User: A binder must trade the water around its target for well-fitting nonpolar surfaces and properly paired polar groups. How does a minibinder manage that on strands and helices of a Sesamum reverse transcriptase RNase H-like domain-containing protein?

The target: MFALSSDNGAFAIYSDASKNGLGCVLIQNDKVITYASRQLKSYELNYPTHDLELAIVVFALKIWRHYLYGEKCEIYTDHKSLKYLFTHRKPNMRQRRWLELIKYYDLAINYHIGKANSVANTLSRKASRTLATMLARQLKALELEVV

The starting binder: QTKIDFAKIIALIEASKLAVQLKDKIGKLAKKRIKRAIKAGASPKQQKKLVKKLRKKRKKFAKLLKKALRKLAKAVNGDDDDDDDFDDLFDDDD

Predicted structure:
Amino acid sequence: MFALSSDNGAFAIYSDASKNGLGCVLIQNDKVITYASRQLKSYELNYPTHDLELAIVVFALKIWRHYLYGEKCEIYTDHKSLKYLFTHRKPNMRQRRWLELIKYYDLAINYHIGKANSVANTLSRKASRTLATMLARQLKALELEVV
Amino acid sequence: QTKIDFAKIIALIEASKLAVQLKDKIGKLAKKRIKRAIKAGASPKQQKKLVKKLRKKRKKFAKLLKKALRKLAKAVNGDDDDDDDFDDLFDDDD
Repeated sequence: MFALSSDNGAFAIYSDASKNGLGCVLIQNDKVITYASRQLKSYELNYPTHDLELAIVVFALKIWRHYLYGEKCEIYTDHKSLKYLFTHRKPNMRQRRWLELIKYYDLAINYHIGKANSVANTLSRKASRTLATMLARQLKALELEVV
Repeated sequence: QTKIDFAKIIALIEASKLAVQLKDKIGKLAKKRIKRAIKAGASPKQQKKLVKKLRKKRKKFAKLLKKALRKLAKAVNGDDDDDDDFDDLFDDDD
């Protein structure tokens, strides 16, 4: 936790769900408060993208329940499929269970303008690239890489 | 709209995912190295020593990943760190 939560600020969650993992960032008053991620479980590898998008929302609500219960929260995603689940689709049994959990929170789903391409635009500043390089160097320094 | 740069937020998410992936990869490589030592005839004492050594290195690596992610999050918040601050991640690896 990088910053203490304030009682009076609305929350925002940025999330990304993919086969590479589930990741999310919690923001209040334009400051990152915390972040979390996890690998997909084996049974999640077969989920369609929209189920993974719902799974990351459920993950975030569960780990940050103490911040979010009773508070307004805006969720930012680049996947329109979540809007369809709330408005136009017949949810399957898995989706229904998750949507019932979500009903206990005051959420607004927002679509942000996509960062669909260009790693240069997705990565900001040398700090991010330095982190990736340092992580790669640490893997080599541990001499665990095999052919 | 949020005032934080989207690109910085996405970079933090991707770095967090990468850190989890690297921890998993190193764990798998450590298991493979232990299996090779067993096949090469390592005694139970030698196996125990190798397990302890690899566990210590993996724990140290996890701490370095956590520190690096904290520095990135500070940069996202506008609490700029000097690029040289990432060099502290190697103090224990000399």

Reply: Its helices lie against both kinds of structure. Nothing here is measured; all structures and effects on binding are computed.

User: Take binder isoleucine 10 to methionine, lysine 32 to arginine and leucine 72 to valine, where no original residue steadily touches the target. Should this be considered a gain-of-binding variant?

Reply: Yes, it is predicted to gain binding and becomes the best design so far. Met10 reaches target Asp16, Val72 grazes target Ala127, and Arg32 stays unengaged. The added packing may help, though no substitution is isolated.

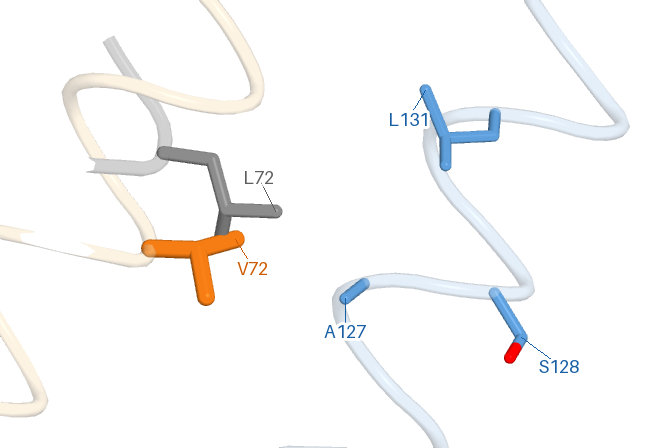
Leucine 72 to valine near target Ala127, Ser128 and Leu131, with the old side chain gray, the new orange and the target blue. Dashes in these pictures mark polar contacts in a single prediction; only those that persist from model to model count as bonds in the text.

User: Binder Lys57 contacts target Ala141 and Leu142, Leu64 meets Met134, and Phe90 covers the helix from Thr130 to Arg137. Say whether lysine 57 to methionine, leucine 64 to isoleucine and phenylalanine 90 to valine raise binding.

Reply: They don't; predicted binding is flat, so they are dropped. Met57 and Ile64 preserve the packing, while Val90 only brushes the helix. New contacts elsewhere may compensate.

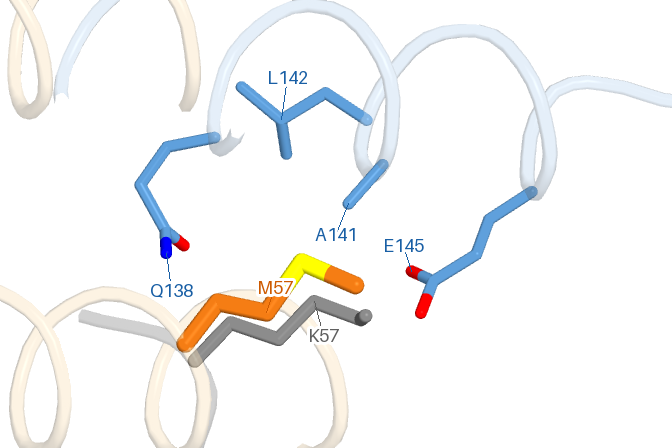
Lysine 57 to methionine near target Gln138, Ala141 and Leu142.

User: Binder Leu12 rests on target Val25, Val32 and Tyr35, which Lys66 grazes. True or false: leucine 12 to alanine with lysine 66 to glutamate would outperform the best design so far.

Reply: False, it is predicted to underperform badly. Ala12 reaches only Tyr35, and Glu66 has no steady partner. Uncovering the nonpolar valines is the likeliest cost.

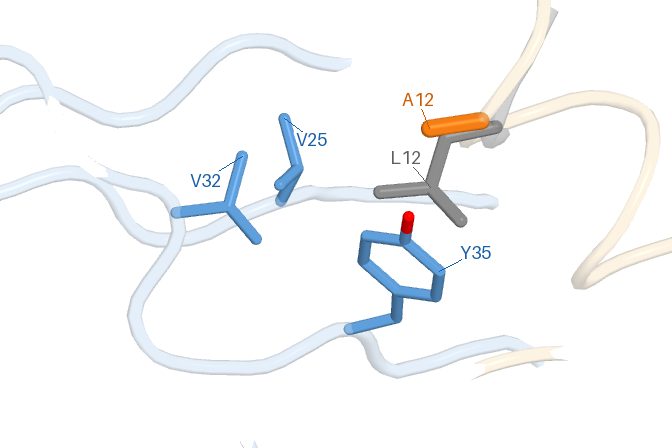
Leucine 12 to alanine beside target Val25, Val32 and Tyr35.

User: Binder Val20 sits on target Ser37, Arg38 and Gln39, and Leu69 on Tyr35. Is binding lower or higher after valine 20 to aspartate and leucine 69 to phenylalanine?

Reply: Much lower, by prediction. Asp20 hydrogen-bonds to Ser37 and the Arg38 backbone but leaves Gln39; Phe69 adds target Leu131. Those bonds may not repay stripping water from a carboxylate, or the ring may crowd its neighbors.

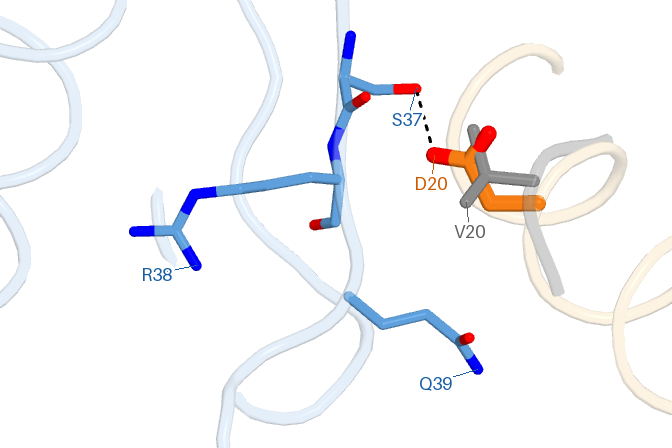
Valine 20 to aspartate beside target Ser37, Arg38 and Gln39.

User: Is leucine 69 to proline with aspartate 87 to glutamate a gain-of-binding variant? Binder Leu69 lies on target Tyr35, and Asp87 has no steady partner.

Reply: No, modelled binding drops sharply. Pro69 still meets Tyr35, and Glu87 forms a salt bridge with target Arg137. Proline lacks the backbone hydrogen a helix needs, so it probably disturbs the binder's second helix.

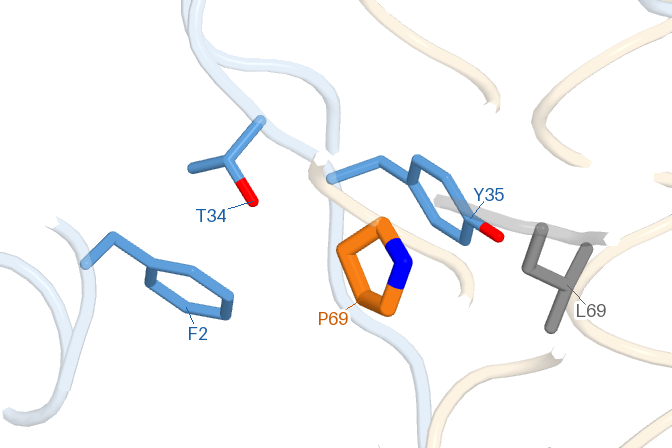
Leucine 69 to proline near target Thr34 and Tyr35, with the old binder laid onto the new pose.

User: Binder Glu14 lies near the like-charged target Asp16, Ala68 touches Met134, and Asp83 pairs with Lys126. Say whether glutamate 14 to aspartate, alanine 68 to arginine and aspartate 83 to asparagine raise binding.

Reply: They don't; computed binding is level. Asp14 hydrogen-bonds to target Ser124 but remains near Asp16, Arg68 adds target Thr130, and Asn83 loses the salt bridge. Gains and losses may cancel.

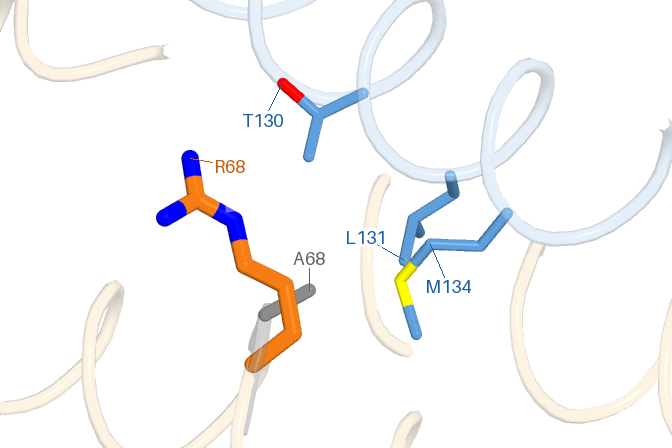
Alanine 68 to arginine near target Thr130, Leu131 and Met134.

User: Binder Lys3 makes a backbone hydrogen bond to target Asp30, Lys53 pairs with Glu143, and Val76 touches Val32. True or false: lysine 3 to arginine, lysine 53 to histidine and valine 76 to leucine would beat the best design so far.

Reply: False, the variant is expected to underperform. Leu76 keeps its partner, but Arg3 and His53 lose theirs, which plausibly explains the decline.

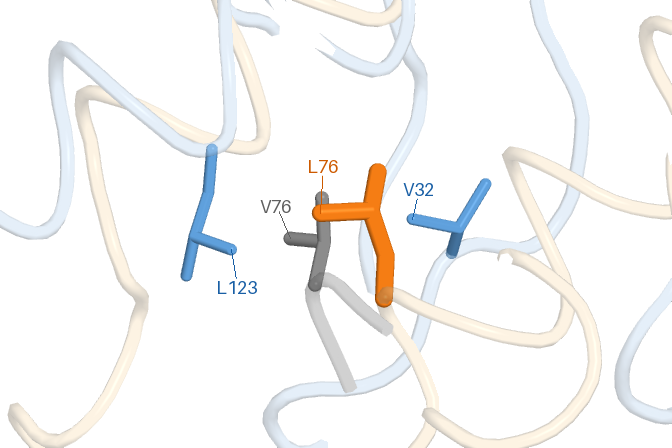
Valine 76 to leucine near target Val32 and Leu123.

User: Binder Ser16 hydrogen-bonds to target Ser37, and Ala68 touches Met134. Is binding lower or higher after serine 16 to tryptophan and alanine 68 to isoleucine?

Reply: Far lower in the prediction, with a pose too uncertain to read contacts from. Position 68 accepted arginine earlier, so suspicion falls on tryptophan's bulk against the target strand.

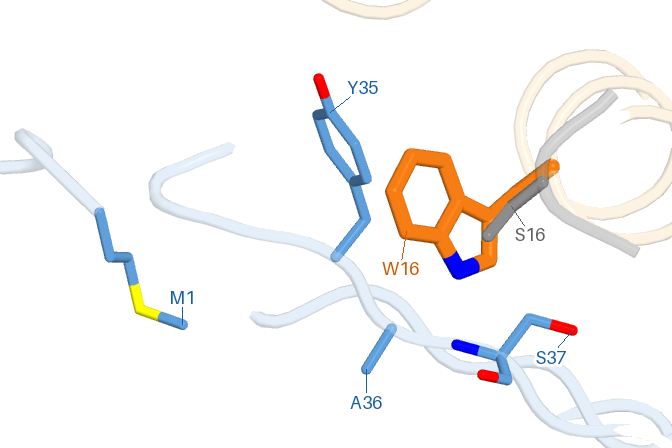
Serine 16 to tryptophan near target Tyr35, Ala36 and Ser37.

User: Binder Ile13 spans target Tyr14 to Asp16 and Gly23 to Val25, Leu18 touches Ser128 and Leu131, and Leu54 meets Leu142. Do isoleucine 13 to threonine, leucine 18 to phenylalanine and leucine 54 to tyrosine make a gain-of-binding variant?

Reply: No, the predicted effect is neutral, and they are set aside. Thr13 keeps only Gly23, Phe18 only Leu131, and Tyr54 stays on Leu142. The contacts don't explain why so much lost packing is tolerated.

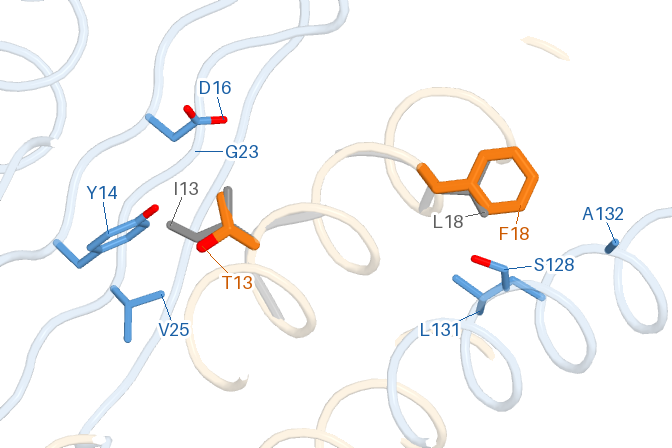
Isoleucine 13 to threonine and leucine 18 to phenylalanine near target Tyr14, Gly23, Val25 and Leu131.

User: Binder Asn77 touches target Lys31 and hydrogen-bonds to the Val32 backbone, while Leu18 lies on Ser128 and Leu131. Say whether leucine 18 to methionine with asparagine 77 to tyrosine raises binding.

Reply: It doesn't; it lowers predicted binding. Met18 keeps both partners, but Tyr77 merely rests on Val32, and the pose shifts. The small amide probably helps position the binder.

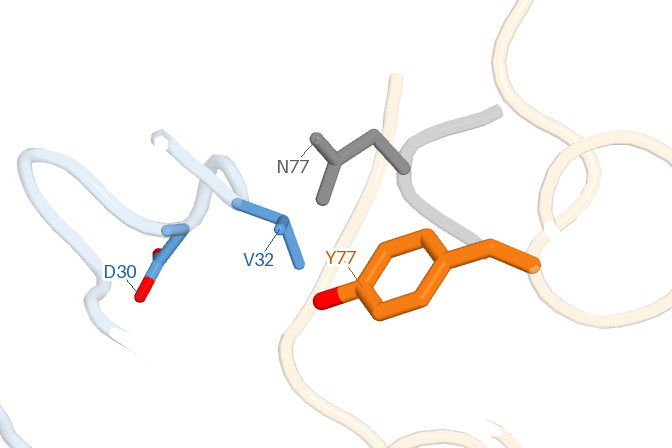
Asparagine 77 to tyrosine near target Asp30 and Val32, with the old binder laid onto the new pose.

User: Binder Ile9 covers target Tyr14, Val25 and Ile27, and Arg70 has a backbone hydrogen bond with Tyr35. True or false: isoleucine 9 to proline with arginine 70 to lysine would outperform the best design so far.

Reply: False, it would underperform according to the prediction. Pro9 loses Val25, and Lys70 only skims Tyr35. Proline may both thin the packing and strain the first helix.

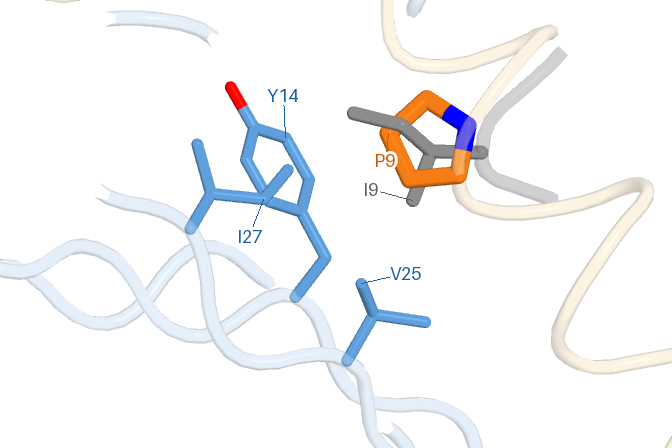
Isoleucine 9 to proline beside target Tyr14, Val25 and Ile27.

User: Binder Thr2 grazes target Asp30, and Phe6 touches Tyr14, His112 and Gly114. Is binding lower or higher after threonine 2 to lysine and phenylalanine 6 to proline?

Reply: Higher, as modelled, making this the best design so far. Lys2 still grazes Asp30, Pro6 keeps only Tyr14, and binder Met10 now reaches His112. Proline suits a helix's start, where its missing backbone hydrogen isn't needed, though Lys2 may contribute too.

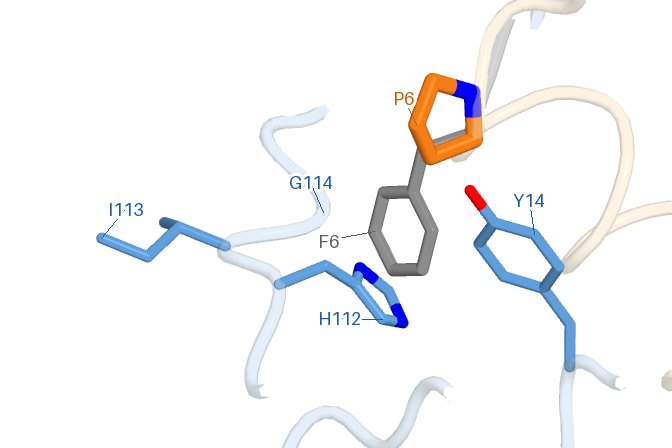
Phenylalanine 6 to proline near target Tyr14, His112 and Gly114.

User: Binder Ile13 spans the target's strands, Asp24 touches Gln39, and Phe86 lies on Lys126 and Thr130. Should isoleucine 13 to glycine, aspartate 24 to threonine and phenylalanine 86 to serine count as a gain-of-binding variant?

Reply: No, it is predicted to lose binding. Thr24 hydrogen-bonds to Gln39, but Gly13 scarcely reaches target Val25 and Ser86 disengages. Since threonine was tolerated at 13, the cause may be glycine's floppiness or the missing ring at 86.

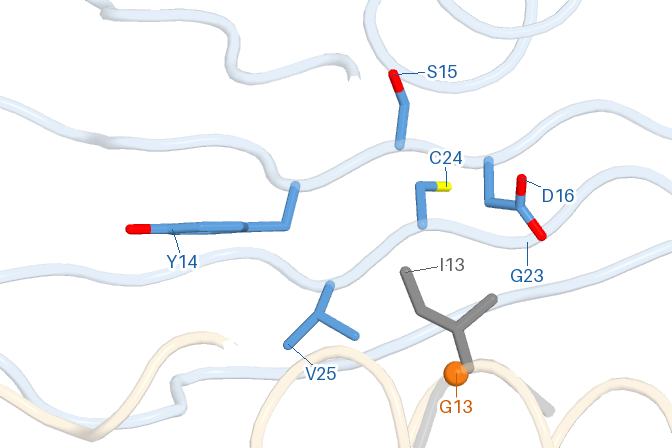
Isoleucine 13 to glycine near target Tyr14, Gly23 and Val25.

User: Binder Lys57 touches target Leu142 and has a backbone hydrogen bond with Gln138, Arg70 has one with Tyr35, and Asp83 is now unpaired. Say whether lysine 57 to glycine, arginine 70 to glutamate and aspartate 83 to valine raise binding.

Reply: They do in the prediction, and all are kept. Gly57 retains its bond, Glu70 only brushes Tyr35, and Val83 stays free. Binder Arg33 gains a salt bridge to target Glu143, and binder Leu29 and Leu54 regain target Leu139 and Leu142. Removing the lysine side chain may let the target's tail settle closer.

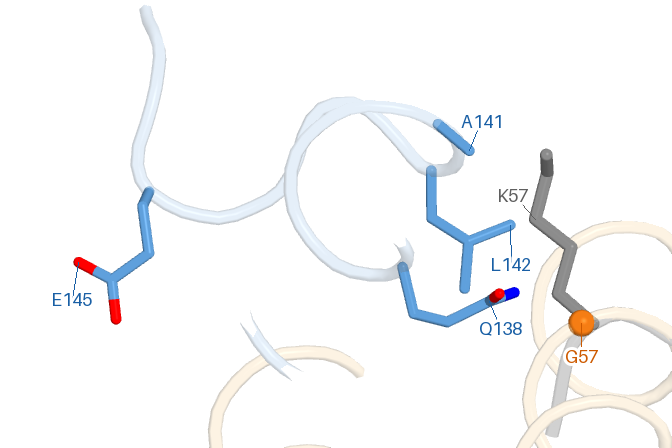
Lysine 57 to glycine near target Gln138, Ala141 and Leu142.

User: Binder Ser16 bonds to target Ser37, Asp79 pairs with Lys31, and Asp84 with Lys126. True or false: serine 16 to tyrosine, aspartate 79 to glutamate and aspartate 84 to lysine would outperform the best design so far.

Reply: False, it is computed to fall short. Tyr16 trades the hydrogen bond for packing along target Tyr35 to Ser37, Glu79 keeps its salt bridge, and Lys84 loses its partner. Both bulk at 16 and the charge reversal could hurt.

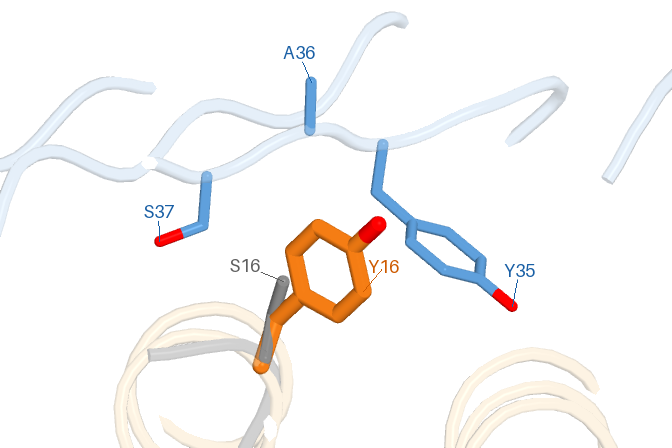
Serine 16 to tyrosine beside target Tyr35, Ala36 and Ser37.

User: Which design is best overall?

Reply: The one carrying Lys2, Pro6, Met10, Arg32, Gly57, Glu70, Val72 and Val83. It has a confidently modelled interface and far better predicted binding than the start.

Its sequence: QKKIDPAKIMALIEASKLAVQLKDKIGKLAKRRIKRAIKAGASPKQQKKLVKKLRKGRKKFAKLLKKALEKVAKAVNGDDDDVDDFDDLFDDDD

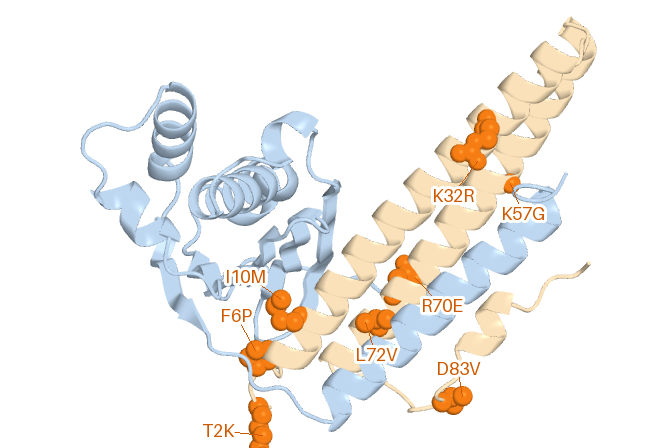
The final complex, target pale blue and binder pale orange, with side chains that differ from the start as orange spheres.

User: What does this target want from a binder?

Reply: The predictions favor aliphatic side chains at binder positions 9, 12, 20 and 69, over the target strands bearing Val25, Val32, Tyr35 and Gln39, with isoleucine or perhaps threonine at 13. Binder Leu18, Leu22, Phe61, Phe86 and Phe90 supply nonpolar cover for the target helix around Leu131 and Met134.

Small polar side chains suit binder positions 16 and 77. Binder Lys17, Arg33, Asp79 and Asp84 offer opposite charges to target Asp16, Glu143, Lys31 and Lys126. With substitutions always grouped, each preference remains an inference, but the predictions argue against large rings at 16 or 77, a carboxylate at 20, a shortened side chain at 12, and proline beyond a helix's first turn.